# Reading a nanobody interface, mutation by mutation

The surface this binder covers is mostly helical, mixing methionines and alanines with charged and polar side chains. It belongs to a GYD domain-containing protein from an unclassified member of candidate division Zixibacteria. The binder is a 118-residue nanobody (VHH). All structures and effects on binding here are computed predictions, and none has been measured.

Target sequence: MPKFVVMAKGTMEIKKNIKELKQKFIDLSNLFKAKEARVINAYAVMGYYDYLFITEASNLETAFELSAMIGAMGSFECETWPIMPLEELYDLI

Starting binder: QVQLVESGGGLVQPGGSLRLSCAASGFTGGLPAMNWYRQVPGQGLEWVTSILISGSAAYADSVKGRFTVSRDNPKSTVSLQMNSLKPEDTGVYYCMATEGYYSTIQHWGQGTQVTVSS

Predicted complex (target, then binder):
């Protein structure tokens, strides 16, 4: 299954309501599940972005829909990048 | 001026159904992506469903198969059909509109009460 990394910044709304952060991650996980996708791992990051999610989605169209819905939900602003394990890359080059 | 008004809440017995409506006005570019959230007493807001302009929708796991969101873009309305209601569905339901792809401007309605009780 294709993998994507989602680099997320919390919106001003989530930054004001940090106690609700756990629910926002649950909402995000439910969104991915609803599109037959999943969040494999989630990390807090110390830099320009606030969070990093390793995800799977069936195709590029689904990844675009998920990015749009993350924005629509209002908790995160995100960049989504396609990724590949290095071992798989070695098989292609 | 953007305005969202929810309606259709009420008291219903477990297993019953309700249909919520969100009437929107003031959007110049048409009805954007729309969301339903609910506030359970003593808890934060819980995401219930989102629907994109295209009609593509996603649901929280707790409501999937029981709730259906739909939109009528010409009428600027979004509806939430709620079936097989449970006491756990009790709360204030808000519709929320998000404008902009990269920068989310949020508009919230005032909410409608749903009570599921024997």
């Amino acid at each position: 299954m294709p993998k994507f990394v989602v680099m997320a910044k919390g919106t001003m709304e989530i930054k004001k309501n940090i106690k609700e952060l756990k629910q926002k991650f649950i909402d995000l996980s439910n969104l991915f599940k609803a599109k037959e996708a999943r969040v494999i791992n989630a990390y807090a990051v110390m830099g320009y972005y606030d969070y990093l999610f390793i995800t799977e989605a069936s195709n590029l169209e689904t990844a675009f829909e998920l990015s749009a819905m993350i924005g629509a939900m209002g908790s995160f602003e995100c960049e989504t990048w396609p990724i590949m394990p290095l071992e798989e890359l070695y098989d292609l080059i | 001026q953007v305005q969202l008004v929810e309606s259709g809440g009420g008291l219903v017995q477990p297993g019953g159904s309700l249909r919520l409506s969100c009437a929107a006005s003031g959007f110049t570019g048409g009805l954007p992506a729309m969301n339903w959230y609910r506030q359970v007493p003593g808890q934060g807001l819980e995401w219930v469903t989102s629907i994109l302009i295209s009609g593509s929708a996603a649901y929280a796991d707790s409501v999937k198969g029981r709730f259906t969101v739909s939109r009528d873009n010409p009428k600027s309305t979004v509806s939430l059909q709620m079936n097989s209601l449970k006491p756990e569905d009790t709360g204030v339901y808000y519709c929320m509109a998000t404008e902009g792809y990269y920068s989310t401007i949020q508009h919230w309605g005032q909410g409608t009460q749903v009570t599921v009780s024997s």

Numbering runs sequentially along each chain and follows no antibody scheme. At the start, the binder's N35 and T98 hydrogen-bond to the backbone of the target's A72, Y37 to that of M73, and Q106 to that of G74. The binder's W47 lies across the target's D27, N30, L31 and M73, while its CDR2 loop meets K35, A68 and M69.

Each design makes one mutation in the incumbent, the best binder so far, and is compared with it.

## Design 1: N35→K

Q: How does N35→K affect recognition of the target?

A: Predicted recognition suffers badly. The CDR1 asparagine hydrogen-bonds to the backbone of the target's A72, whereas the lysine variant cannot be placed reliably on the target. A long, charged side chain probably fits poorly where a short amide reaches the backbone.

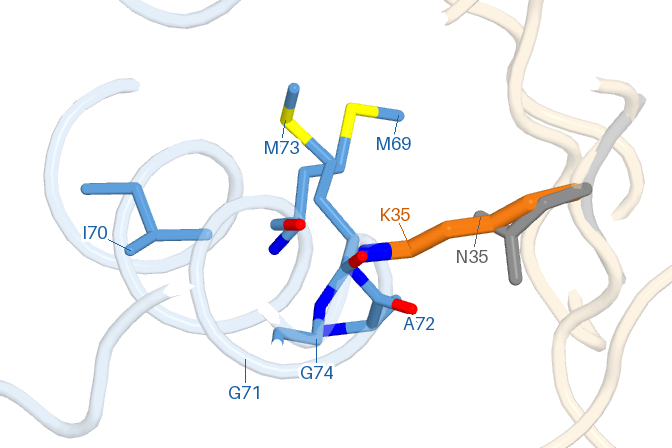
N35→K overlaid on the earlier pose near the target's M69 to G74, with the old side chain gray, the new one orange and target residues blue. In every panel, a dashed line is a polar contact in that particular model; the text follows the consensus of the predictions, so the two can differ.

## Design 2: A57→Y

Q: Does the binder bind the target better with A57→Y?

A: Yes, it is predicted to, and this becomes the incumbent. Both residues at this CDR2 position use their backbone to hydrogen-bond to the target's K35. Elsewhere, the binder's L52 loses contact with the target's A68, and S56 loses its hydrogen bond to K35. These contacts do not explain the gain.

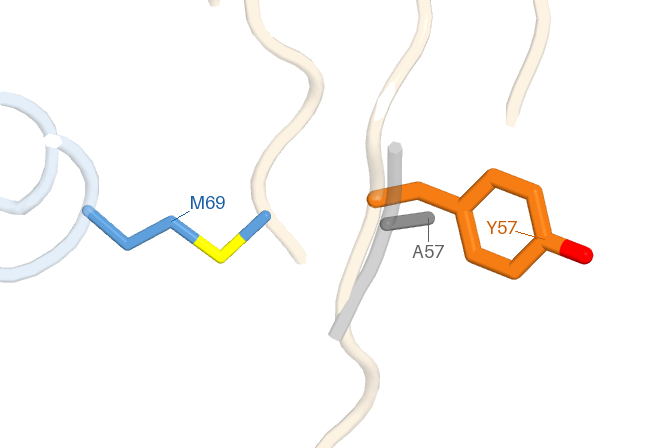
A57→Y beside the target's M69.

## Design 3: S50→V

Q: After S50→V, how well does this binder bind?

A: Better than before, by prediction, so valine joins Y57 in the incumbent. The CDR2 serine only grazes the target's M73, while valine rests against M69. A nonpolar side chain plausibly suits these methionines better than a hydroxyl does.

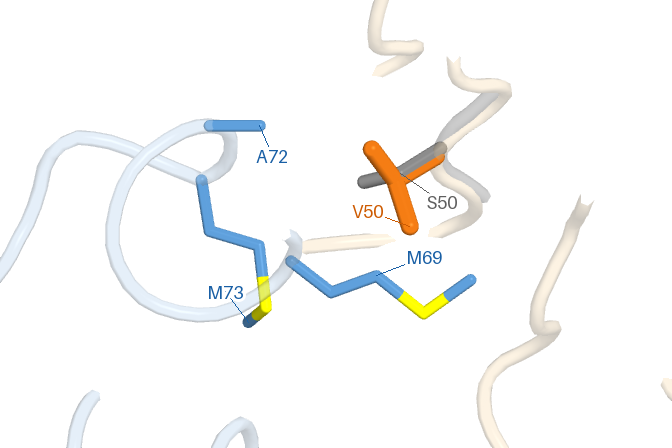
S50→V with the target's M69, A72 and M73.

## Design 4: L52→F

Q: Where does the L52→F variant stand relative to the incumbent?

A: Far behind in predicted binding. The CDR2 leucine sits against the target's M69, but phenylalanine leaves no dependable model of the complex. Both are hydrophobic, so shape is the likely problem: a larger, rigid ring may not fit against this helix.

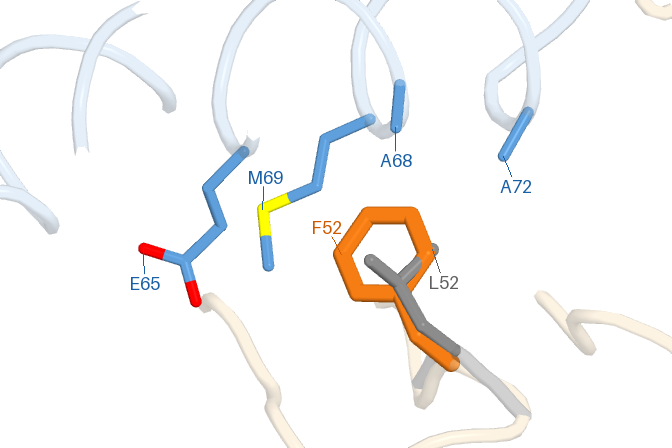
L52→F superimposed on the earlier pose, with the target's E65, A68, M69 and A72.

## Design 5: T104→N

Q: What does T104→N do to recognition?

A: Modelled recognition looks essentially the same, and the incumbent stays. The CDR3 threonine lies against the target's E77 and hydrogen-bonds to it, while asparagine hardly reaches it. The binder's Y101 gains a hydrogen bond to the target's S67, which may offset the loss.

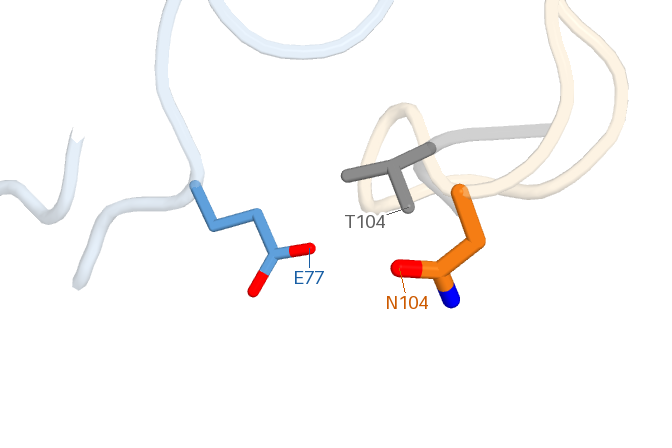
T104→N next to the target's E77.

## Design 6: Y59→H

Q: Is binding better with Y59→H?

A: No, it is predicted to be about the same, so tyrosine remains. Either ring at this CDR2 position only brushes the target's N30 and A34, which may explain the tolerance. The binder's L52 regains the target's A68, while Y57 and D61 lose their backbone hydrogen bonds to K35 and N30, respectively.

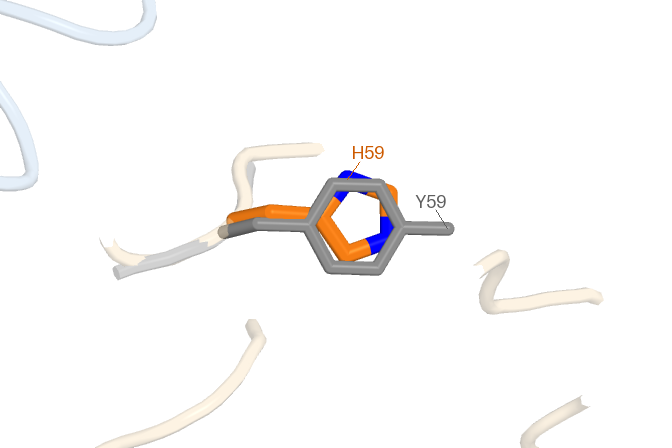
Y59→H, with no target residue near enough to be drawn.

## Design 7: S56→P

Q: How well does the binder bind after S56→P?

A: The prediction is much less well than before. In the incumbent, this CDR2 serine hydrogen-bonds to the target's E65. With proline, the binder's placement becomes uncertain. Proline has no hydroxyl to offer the glutamate, and its constrained backbone may also distort the loop.

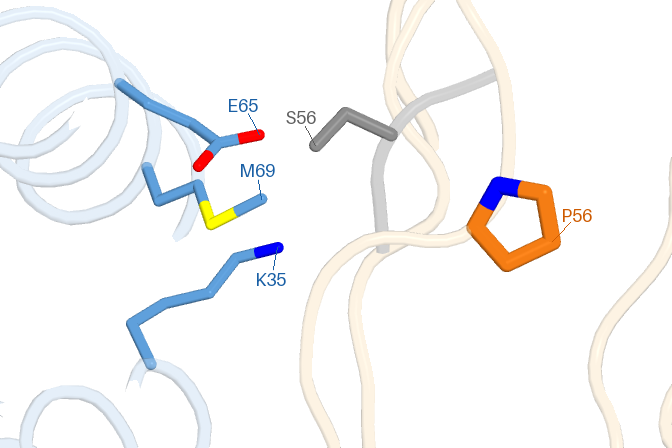
S56→P laid over the earlier pose, near the target's K35, E65 and M69.

## Design 8: N35→L

Q: Where does N35→L stand against the incumbent?

A: Far behind in computed binding. Leucine touches the target's A72 and M73 but cannot make asparagine's hydrogen bond to the A72 backbone. The binder's Y37 also loses its bond to the M73 backbone, although Q106 gains one there, and D61 loses its backbone bond to the target's N30. Since leucine is about the size of asparagine, polarity seems to matter here.

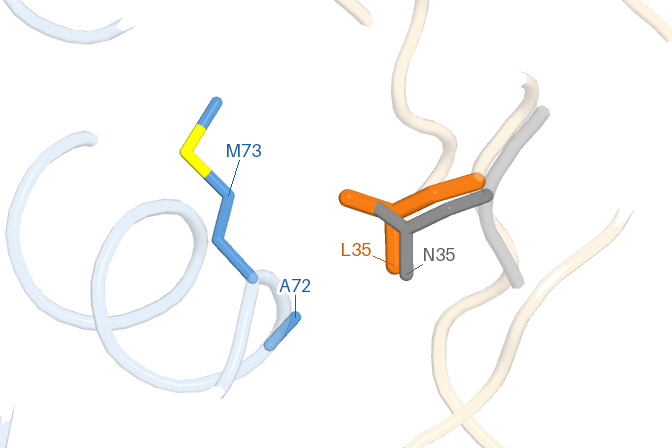
N35→L against the target's A72 and M73.

## Design 9: A58→Q

Q: What effect does A58→Q have on recognition?

A: Recognition is expected to suffer greatly. The CDR2 alanine nestles against the target's M69, and glutamine yields no trustworthy binding arrangement. The space probably suits a small nonpolar group, though this mutation cannot separate size from polarity.

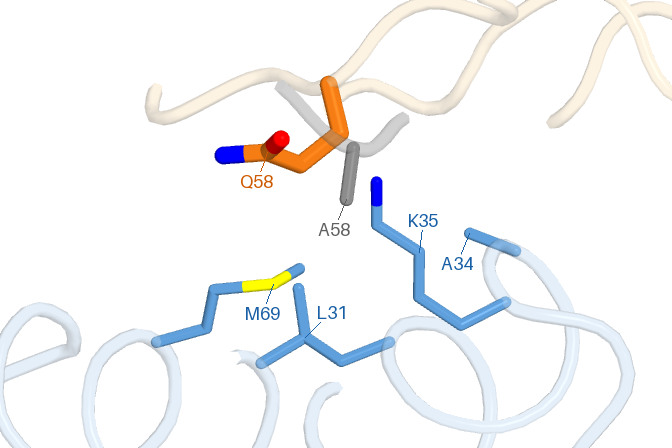
A58→Q with the target's L31, A34, K35 and M69.

## Design 10: Q106→N

Q: Does Q106→N make the binder bind better?

A: Yes, predicted binding improves, and the incumbent now carries V50, Y57 and N106. The CDR3 glutamine hydrogen-bonds to the backbone of the target's G74. Asparagine keeps that bond, adds one to E13 and fits against both residues. The binder's W108 also comes to touch and hydrogen-bond to E13, and the T104 backbone bonds to the target's E77. An amide one carbon shorter seems to let this stretch settle more snugly.

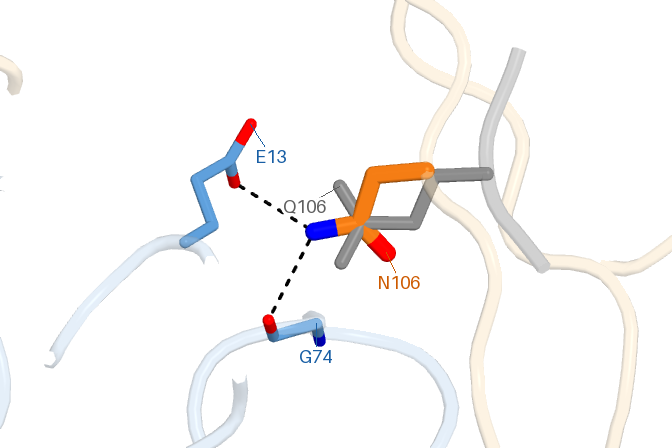
Q106→N with the target's E13 and G74.

## Design 11: Y57→Q

Q: After Y57→Q, how well does the binder bind?

A: About as well as before, in the model, so Y57 stays. The backbone hydrogen bond to the target's K35 persists, and the binder's M96 gains contact with the target's M73. An aromatic ring appears unnecessary at this CDR2 position.

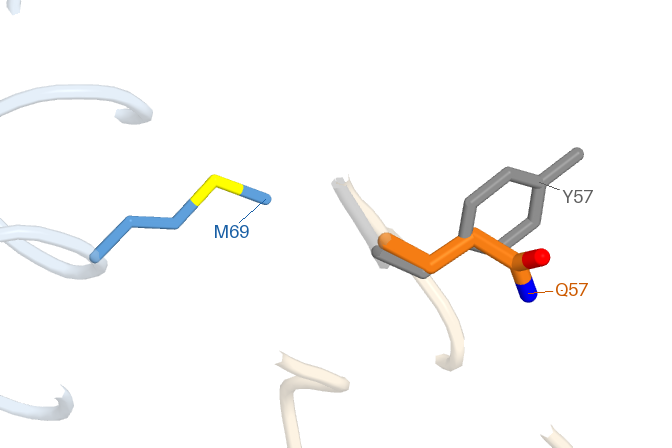
Y57→Q near the target's M69.

## Design 12: N35→Y

Q: How does the N35→Y variant compare with the incumbent?

A: It falls far behind in predicted binding. The binder adopts a different pose, giving up this position's hydrogen bond to the backbone of the target's A72. Tyrosine instead hydrogen-bonds to N30, backbone included, and touches N30, K33 and A34. The ring is probably too bulky for the original site, and its new contacts do not compensate.

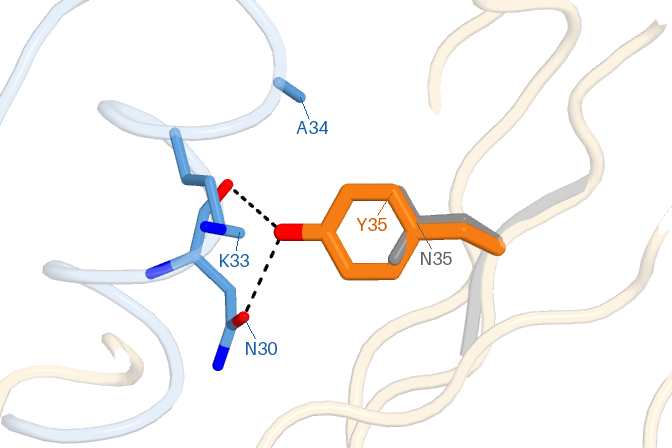
N35→Y with the old binder laid onto the new pose, beside the target's N30, K33 and A34.

## Design 13: M96→Y

Q: How does recognition respond to M96→Y?

A: Predicted recognition suffers. The CDR3 methionine skims the target's A72, M73 and G74, while tyrosine presses against G74. The binder's N106 loses both its contact and its hydrogen bond with G74, and T104 loses its backbone bond to the target's E77. The ring seems to gain its contact by crowding out useful neighbours.

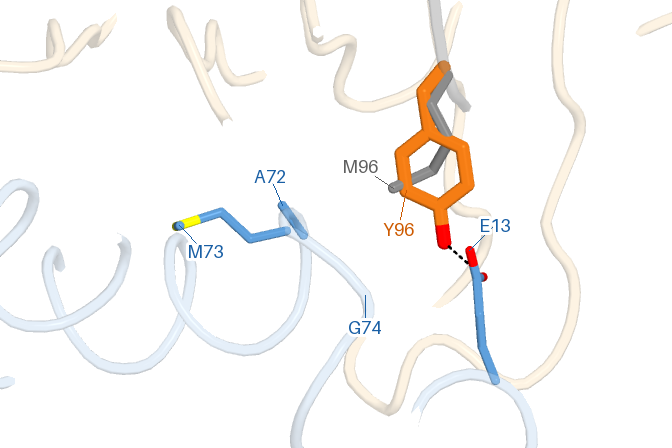
M96→Y with the target's E13, A72, M73 and G74.

## Design 14: Y101→M

Q: Does the binder bind better with Y101→M?

A: No, about the same by prediction, and the incumbent is kept. Neither side chain at this CDR3 position holds a consistent contact with the target, so there is probably little to gain or lose.

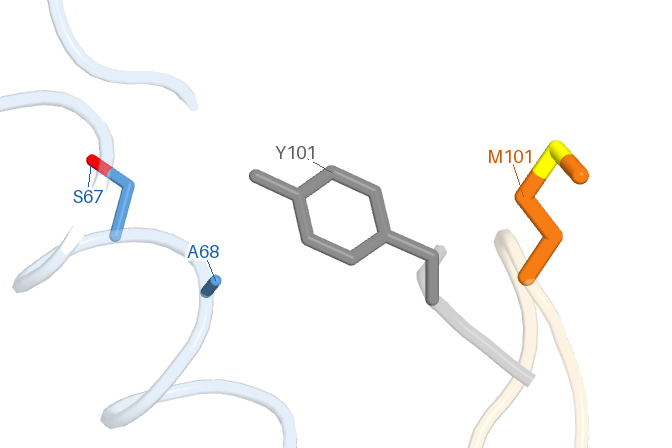
Y101→M near the target's S67 and A68.

## Design 15: V50→M

Q: How well does the binder bind once it carries V50→M?

A: Modelled binding is about as good as before, so valine stays. Methionine keeps valine's contact with the target's M69 and extends to A72 and M73. The binder's E46 also meets the target's Q23, and T104 meets G71. Either nonpolar residue appears to serve in this CDR2 position, and the extra contacts bring no clear benefit.

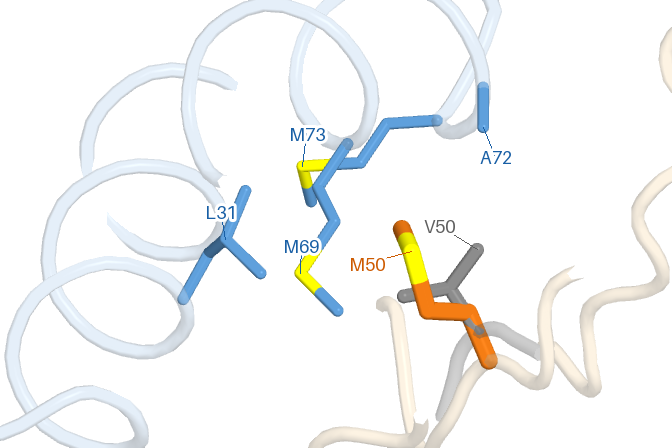
V50→M among the target's L31, M69, A72 and M73.

## Design 16: Y57→R

Q: Where does Y57→R stand relative to the incumbent?

A: Level in predicted binding, and it is not carried forward. Arginine keeps the backbone hydrogen bond to the target's K35, a bond that needs no particular side chain. Tyrosine, glutamine and arginine thus perform alike, and the advantage over alanine remains unexplained.

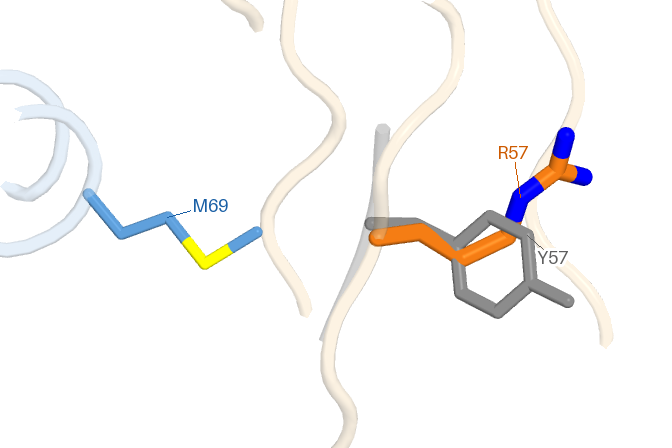
Y57→R alongside the target's M69.

## Design 17: Y101→L

Q: What is the effect of Y101→L on recognition?

A: Computed recognition is essentially unchanged, so tyrosine remains. Like tyrosine and methionine, leucine finds no lasting partner on the target, suggesting that this CDR3 side chain contributes little.

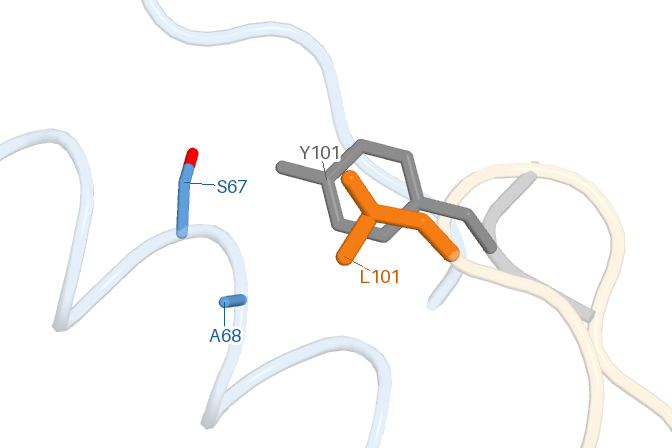
Y101→L with the target's S67 and A68.

## Design 18: S56→E

Q: Is the target bound better with S56→E?

A: No, predicted binding is much worse. Serine's hydrogen bond to the target's E65 disappears, and the binder shifts to another pose in which the glutamate only grazes A72 and M73. Repulsion from E65 may contribute. Since neutral proline also fares badly, the common cause may be the loss of a small hydrogen-bond donor.

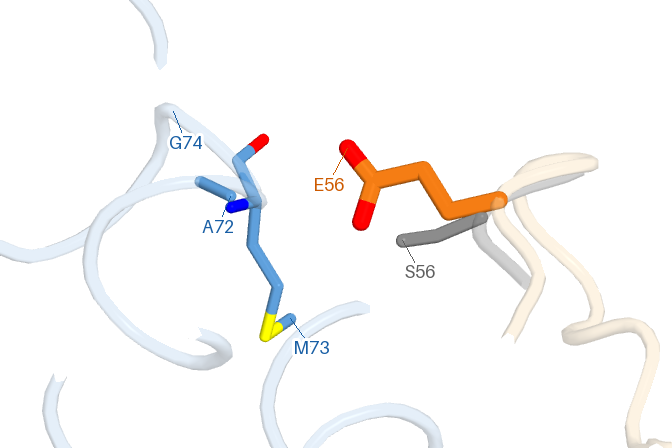
S56→E with the old binder superimposed on the new pose, near the target's A72, M73 and G74.

## Design 19: N106→R

Q: After N106→R, how well does this binder bind?

A: Much less well, the model predicts. Arginine forms a salt bridge with the target's E13 and still touches G74, but it loses the bond to the G74 backbone and brings positive charge close to K24. The binder's W108 loses its hold on E13, and T104 its backbone bond to E77, although M96 gains contact with the target's M73. One salt bridge apparently cannot replace the network around the short amide.

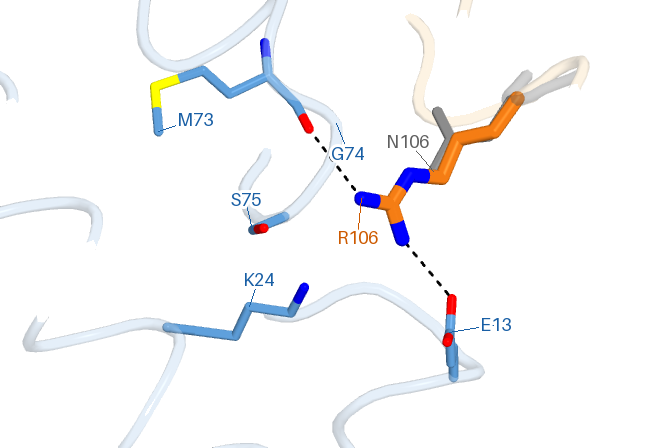
N106→R with the target's E13, K24, M73, G74 and S75.

## The resulting binder

The best design overall is design 10, which carries S50→V, A57→Y and Q106→N. Its interface is modelled with confidence, and it is predicted to bind far better than the starting binder.

Final sequence: QVQLVESGGGLVQPGGSLRLSCAASGFTGGLPAMNWYRQVPGQGLEWVTVILISGSYAYADSVKGRFTVSRDNPKSTVSLQMNSLKPEDTGVYYCMATEGYYSTINHWGQGTQVTVSS

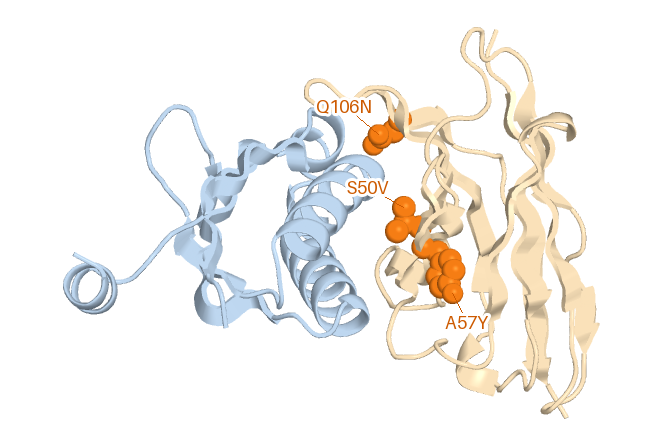
The whole final complex, with the target pale blue, the binder pale orange and the side chains that differ from the start as orange spheres.

## What this target wants from a binder

The predictions favor hydrogen bonds to the target's backbone from A72 to G74, supplied by the binder's N35, T98, Y37 and N106. Short amides do best at positions 35 and 106, with N106 also engaging the target's E13 alongside the binder's W108.

Around the target's M69, they favor well-fitted nonpolar side chains: valine or methionine at binder position 50, leucine at 52 and alanine at 58. Serine at 56 suits the target's E65. The binder's W47 and its D61 salt bridge to the target's K33 also support the modelled interface, though neither is tested by mutation.

Binder position 57 bonds through its backbone and accepts tyrosine, glutamine or arginine. Positions 59, 101 and 104 tolerate the substitutions tried.

The predictions argue against lysine, leucine or tyrosine at 35, aromatic bulk at 52 or 96, glutamine at 58, proline or glutamate at 56, and arginine at 106. Above all, they favor preserving the backbone hydrogen bonds over adding contacts that displace them.